# A minibinder on the helix, strands and loops of a tautomerase-like domain

The surface covered by this binder comprises an exposed helix, neighbouring strands bearing hydrophobic side chains, and flanking loops that mix polar and aromatic groups. It belongs to a tautomerase cis-CaaD-like domain-containing protein from Opisthokonta. The 86-residue binder meets it mainly through its first and third helices.

Target sequence: MSQSTVCITLYIFRGNPDFYFARHVLAYFTSPEDPGFHETVHAQHEDEGDPWKVDRIHRRVDWALSATYLSHVNVGAVKVWKGREMEPVNVVAATPVEGREKMSDWNCQTFILEGLQALVSEGIRRWSGMTLLKGS

Starting binder: QPDPDSEEALEFLRFFLRLLFGGSDEDLREIEAFLDEVRRRFPDSLSAAPPPPDDDGGMVLEFESPEQANEFFDLLLDLQRRQMRR

The two are predicted to dock like this:
Amino acid sequence: MSQSTVCITLYIFRGNPDFYFARHVLAYFTSPEDPGFHETVHAQHEDEGDPWKVDRIHRRVDWALSATYLSHVNVGAVKVWKGREMEPVNVVAATPVEGREKMSDWNCQTFILEGLQALVSEGIRRWSGMTLLKGS
Amino acid sequence: QPDPDSEEALEFLRFFLRLLFGGSDEDLREIEAFLDEVRRRFPDSLSAAPPPPDDDGGMVLEFESPEQANEFFDLLLDLQRRQMRR
């Protein structure tokens, strides 16, 4: 009754050149109980070797209409108290990015996976969340 | 005998992993090895989700503890990092 569902969808985009490890991934958050709730989180940098930064978009975006869109996967949902829908978004967005440009085994995909790992761990402790992966 | 629901869930996971990590024959072998490890270590964590009317279906991953969830994601992150090092 006083809970909201925050649904998480990963959008995957072709790289240029399109190597599998160069494909971009972002997390898109929505809530069926709040149709105005739309959040995007991903890590980006300008060029190879540049510092990574967390990019957040606080509006509806139809990512499937992007010219480089490849696919999307619903990776589950988190239950939160109503009014706290930003909490799971903030958990993913808090994934550390400082200094990651110096790592040869870290990119935007790693950011999302580390974010999901933190979210699931926080969800088991703070919410009664369950992770669900769906194909399209 | 493998559980059919778990095998269907593994097919969805395979699809997701091939989307991000598949490229060479070696990459595909590493994905299969990861799926075998998931089958072995997390046999009760995967099941097929019923398809909604306008979707092909999906899978459910359930973990009984933060530690079990971290183990799964540690394996997944290890796979992703090894792909990048090659």

Every complex described here is a computed model, and every binding outcome is a prediction rather than a measurement. Edits always refer to the binder, and each variant is built on and compared with the running best, initially the starting design.

## Helix 1 and other sites around the interface

The variant combining Leu20→Ser and Ala69→Trp is predicted to be affinity-reducing. Binder Leu20 rests against target Ile12 and Val25, whereas the small, polar serine only grazes the surface. Trp69 reaches target Val120 and Leu132, but binder Phe16 loses its contact with target Leu10. Weaker hydrophobic packing along helix 1 is a plausible cause, although the tryptophan may share responsibility.

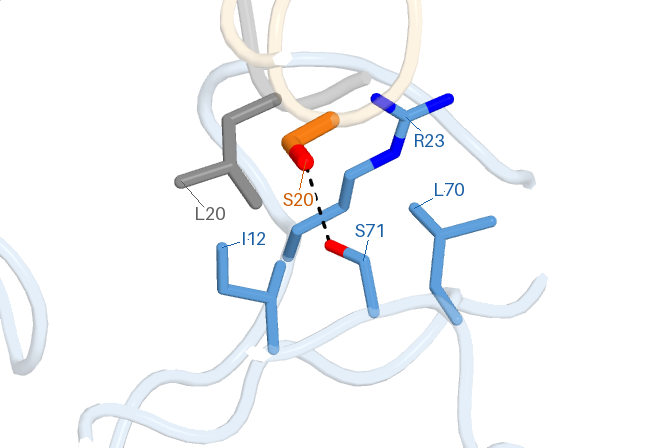
Leu20→Ser near target Ile12, Arg23, Leu70 and Ser71, with the old binder laid onto the new pose, the old side chain gray, the new one orange and target residues blue. Only one of the repeated predictions is pictured each time, with dashes for its possible hydrogen bonds; some don't hold up in repeat predictions, and the text doesn't count them.

Phe12→Met with Asp56→Glu likely makes the binder neither tighter nor looser. Position 12, in helix 1, has no persistent target contact with either side chain. The longer acid at loop position 56 only brushes target Asn74, so little changes at the interface.

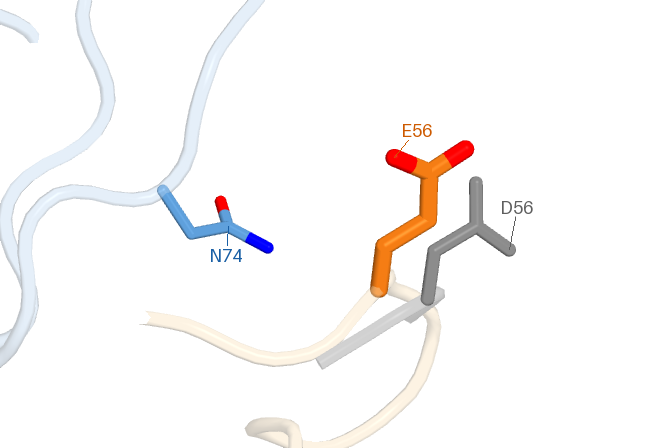
Asp56→Glu beside target Asn74, with the old binder laid onto the new pose.

Phe12→Leu with Asp74→Glu, modelled against the target, gives essentially no change in affinity. Position 12 again makes no lasting contact. In helix 3, Glu74 keeps the aspartate's hydrogen bond to target Gln117, suggesting that this amide accepts a carboxylate partner of either length.

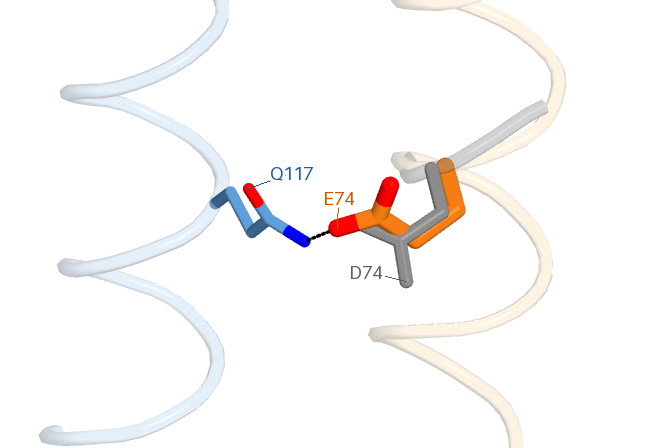
Asp74→Glu beside target Gln117.

Leu19→Tyr is classed as affinity-neutral in the prediction. The leucine lies against target Ile12 and Ser71, while the tyrosine lies against target Leu70 and Ser71. Both keep a backbone hydrogen bond to target Arg23, and one hydrophobic contact apparently substitutes for the other.

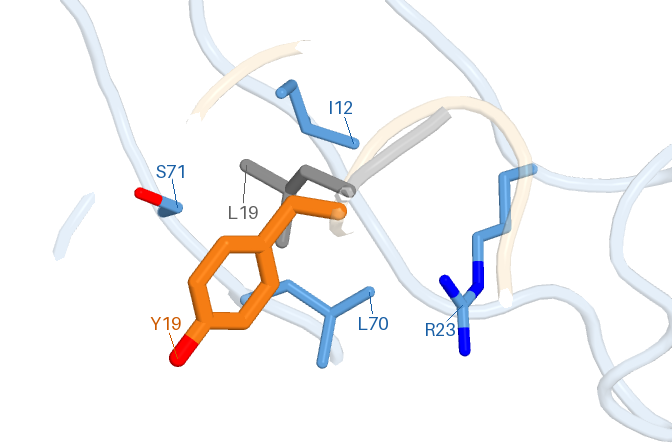
Leu19→Tyr among target Ile12, Arg23, Leu70 and Ser71.

## Sites around the target helix

Leu19→Gly with Asn70→Leu likely yields a looser binder. Glycine preserves the backbone bond to target Arg23 but gives up the side-chain packing, and it is a poor helix former. Binder Leu70 settles against target Gln117, Val120 and Ser121, yet cannot reproduce the asparagine's side-chain hydrogen bonds to Gln117 and Ser121. Either loss could account for the result.

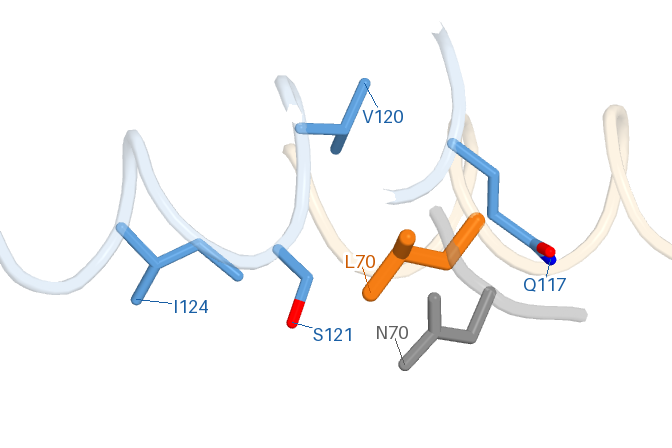
Asn70→Leu beside target Gln117, Val120, Ser121 and Ile124.

Ala69→Met leaves the computed affinity about the same. Alanine in this helix 3 position scarcely reaches target Val120 and Ile124, while methionine extends onto Val120 and Trp127. Binder Asn70 meanwhile loses its hydrogen bond to target Ser121, which may offset the added packing.

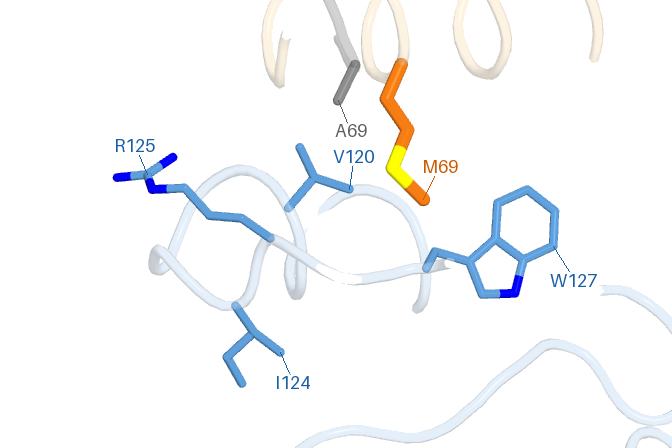
Ala69→Met among target Val120, Ile124, Arg125 and Trp127.

The prediction for Leu61→Asn is affinity-neutral. On the binder's second strand, both side chains only skim the target segment around Leu132, which may be why a polar replacement is tolerated. Neighbouring binder Val60 gains contact with target Leu133 and Lys134 without evident benefit.

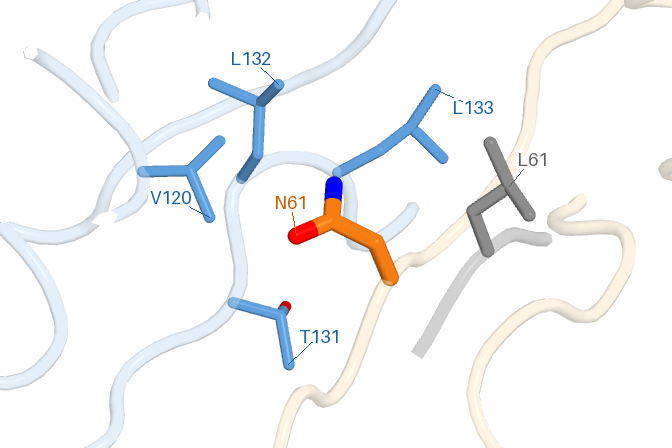
Leu61→Asn near target Val120, Thr131, Leu132 and Leu133.

## Helix 1, its adjoining loop and the second strand

Gly22→Ile is expected to make a tighter binder. In the loop after helix 1, glycine offers target Tyr20 a backbone hydrogen bond. Isoleucine exchanges that bond for packing against the tyrosine, and burying nonpolar surface beside an aromatic ring is the likely advantage. This variant becomes the running best.

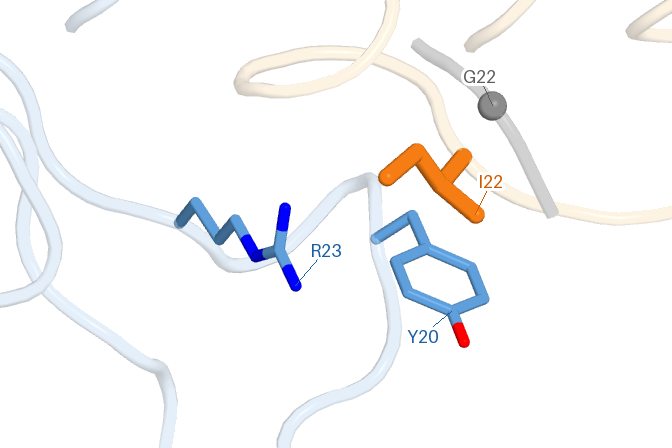
Gly22→Ile beside target Tyr20 and Arg23.

Phe15→Lys produces no appreciable change in predicted affinity. This helix 1 phenylalanine only brushes target Ser71 and Lys134, and the lysine finds no steady partner. The ring therefore seems to contribute little.

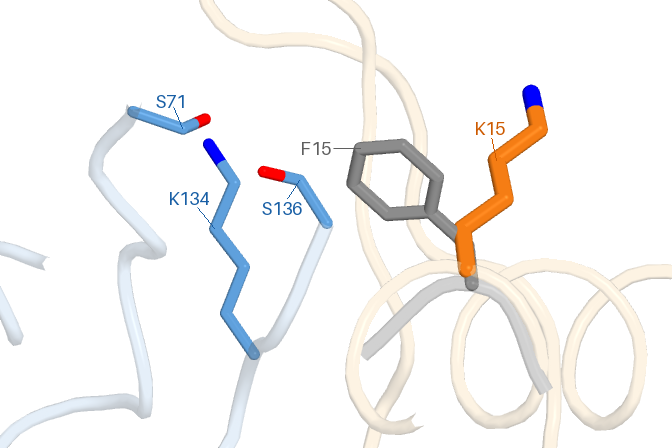
Phe15→Lys near target Ser71, Lys134 and Ser136.

Leu20→Val with Leu61→Gly is predicted to be strongly affinity-reducing. In the running best, binder Leu20 spans target Ile12 and Gln109, but the shorter valine holds only Ile12. Gly61 remains at the fringe of the interface, and the binder shifts its pose. Shortening position 20 again accompanies a predicted loss, though glycine may also loosen the binder's strand.

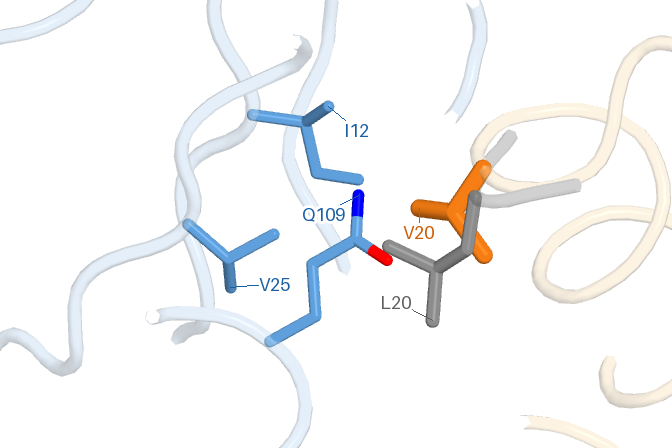
Leu20→Val near target Ile12, Val25 and Gln109.

Phe21→Gln with Gly58→Ser likely leaves binding neither tighter nor looser. Binder Gln21 leans on target Tyr20, which the phenylalanine only grazes, and Ser58 makes just a glancing contact with target Asn74. The added contact with Tyr20 brings no apparent reward here.

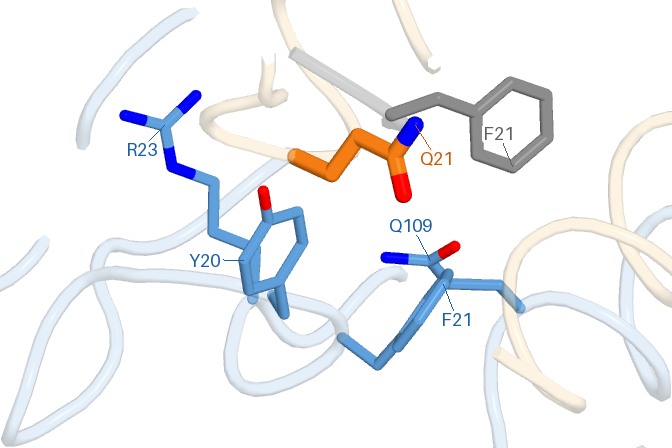
Phe21→Gln among target Tyr20, Phe21, Arg23 and Gln109.

## The ends of helix 3 and sites along helix 1

Gln80→Asn shows little change in modelled affinity. Binder Gln80 hydrogen-bonds to target Asn107, Gln109 and Thr110. The shorter amide loses Asn107 but retains the other bonds and the packing against target Leu113, which seems sufficient.

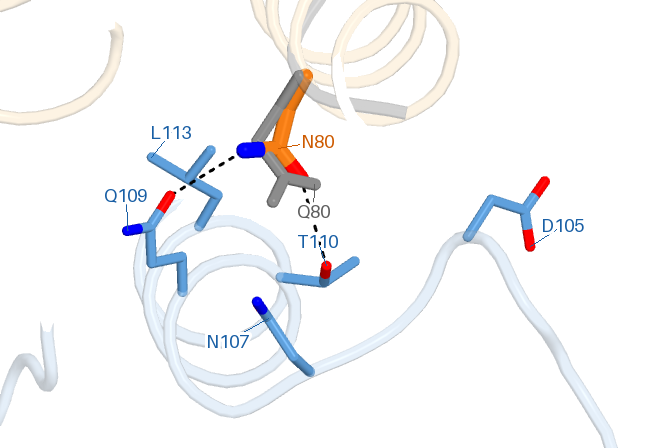
Gln80→Asn among target Asp105, Asn107, Gln109, Thr110 and Leu113.

Leu61→Ile with Pro66→Trp is affinity-reducing in the prediction. Position 61 stays in light contact. At the start of helix 3, binder Pro66 sits on target Ile124, whereas tryptophan spreads over Val120, Gly123, Ile124, Gly129 and Met130. The pose shifts, and binder Met84, at the helix's far end, loses target Trp106. The bulky ring may be displacing the helix, but its effect cannot be separated from that of Ile61.

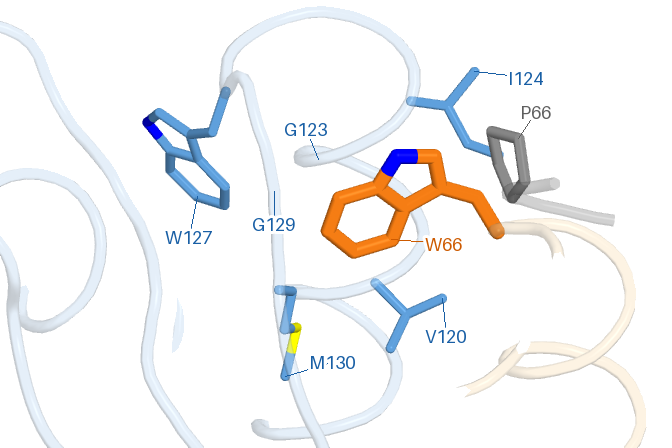
Pro66→Trp near target Val120, Gly123, Ile124, Trp127, Gly129 and Met130, with the old binder laid onto the new pose.

Phe15→Asp with Met84→Ile likely makes the binder tighter. Asp15 has no persistent target contact, and Ile84 covers the same target residues as methionine: Asp105, Trp106 and Asn107. Binder Leu20 gains a backbone hydrogen bond to target Gln109, but that bond also appears in the neutral Gln21/Ser58 variant. The stiffer isoleucine might fit the loop better, though the contacts leave the gain unexplained and neither edit is tested alone. Both pass into the running best.

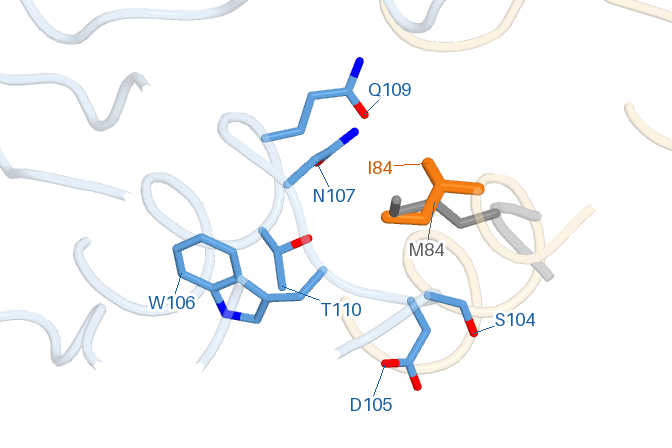
Met84→Ile among target Ser104, Asp105, Trp106, Asn107, Gln109 and Thr110.

Asp3→Ser with Gln80→Asn gives about the same computed affinity. Position 3 makes no steady target contact, and Asn80 again keeps its bonds to target Gln109 and Thr110. Binder Arg81 switches its salt bridge from target Asp105 to Glu114, suggesting that either acid can serve.

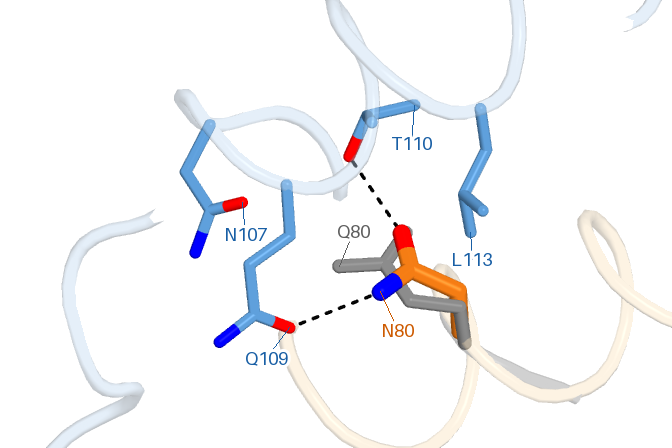
Gln80→Asn beside target Asn107, Gln109, Thr110 and Leu113.

Leu17→Ala is predicted to be sharply affinity-reducing. Neither side chain steadily touches the target, so lost direct contact cannot explain it. Binder Phe12 and Phe16 pick up contacts with target Leu133 and Leu113, respectively, hinting at a rearrangement. Leu17 may support the binder's own core and so hold helix 1 in place.

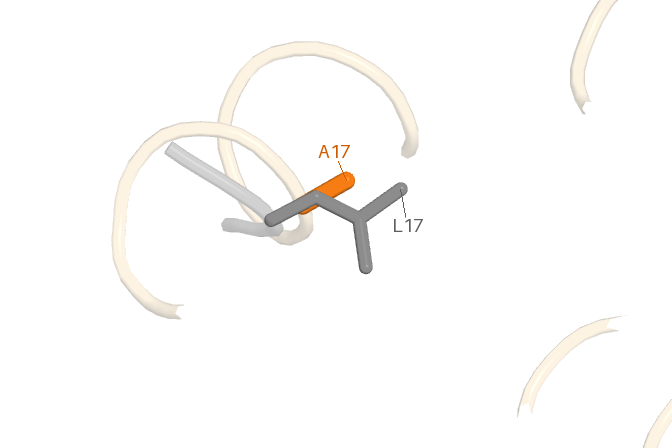
Leu17→Ala, with no target residue close enough to be drawn.

## The assembled interface

The best design overall carries Phe15→Asp, Gly22→Ile and Met84→Ile. It is predicted to bind more tightly than the starting design, and its interface is modelled with confidence.

Final binder: QPDPDSEEALEFLRDFLRLLFIGSDEDLREIEAFLDEVRRRFPDSLSAAPPPPDDDGGMVLEFESPEQANEFFDLLLDLQRRQIRR

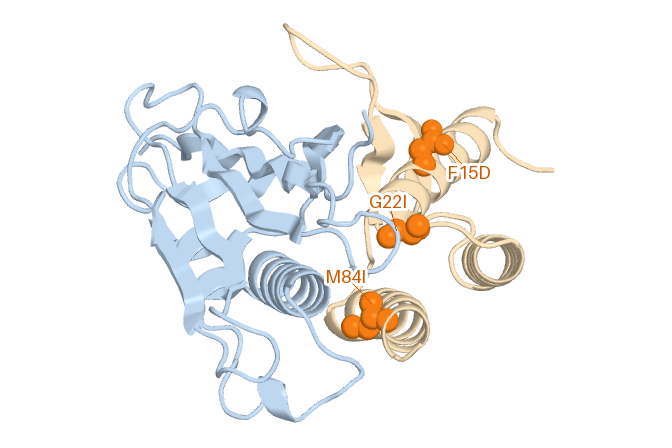
The final complex, with the target pale blue, the binder pale orange and side chains that differ from the start shown as orange spheres.

## What this target wants

On helix 1, the predictions favor substantial hydrophobic side chains facing the target's strands: binder Phe16 against target Leu10 and Val73, leucine or tyrosine at 19, and leucine at 20 against target Ile12. They also favor keeping binder Leu17 and placing isoleucine at 22, beside the target loop spanning Asp18 to Tyr20.

On helix 3, binder Phe73, Leu76 and Leu77, never varied here, cover the target helix around Leu113 and Val120. The favored polar partners are binder Asn70 and an acid at 74 for target Gln117, and an amide at 80 for target Gln109 and Thr110. Binder Ile84, favored together with Asp15, meets the target's Trp106 loop, while binder Arg81 and Arg85 pair with target Asp105.

The predictions most clearly discourage trimming Leu17. On the evidence of paired edits only, they also warn against small residues at 19 or 20, glycine or isoleucine at 61, leucine at 70, and tryptophan at 66 or 69. Extra contact alone often brings no predicted gain, so the favored designs add packing while preserving the binder's fold and pose.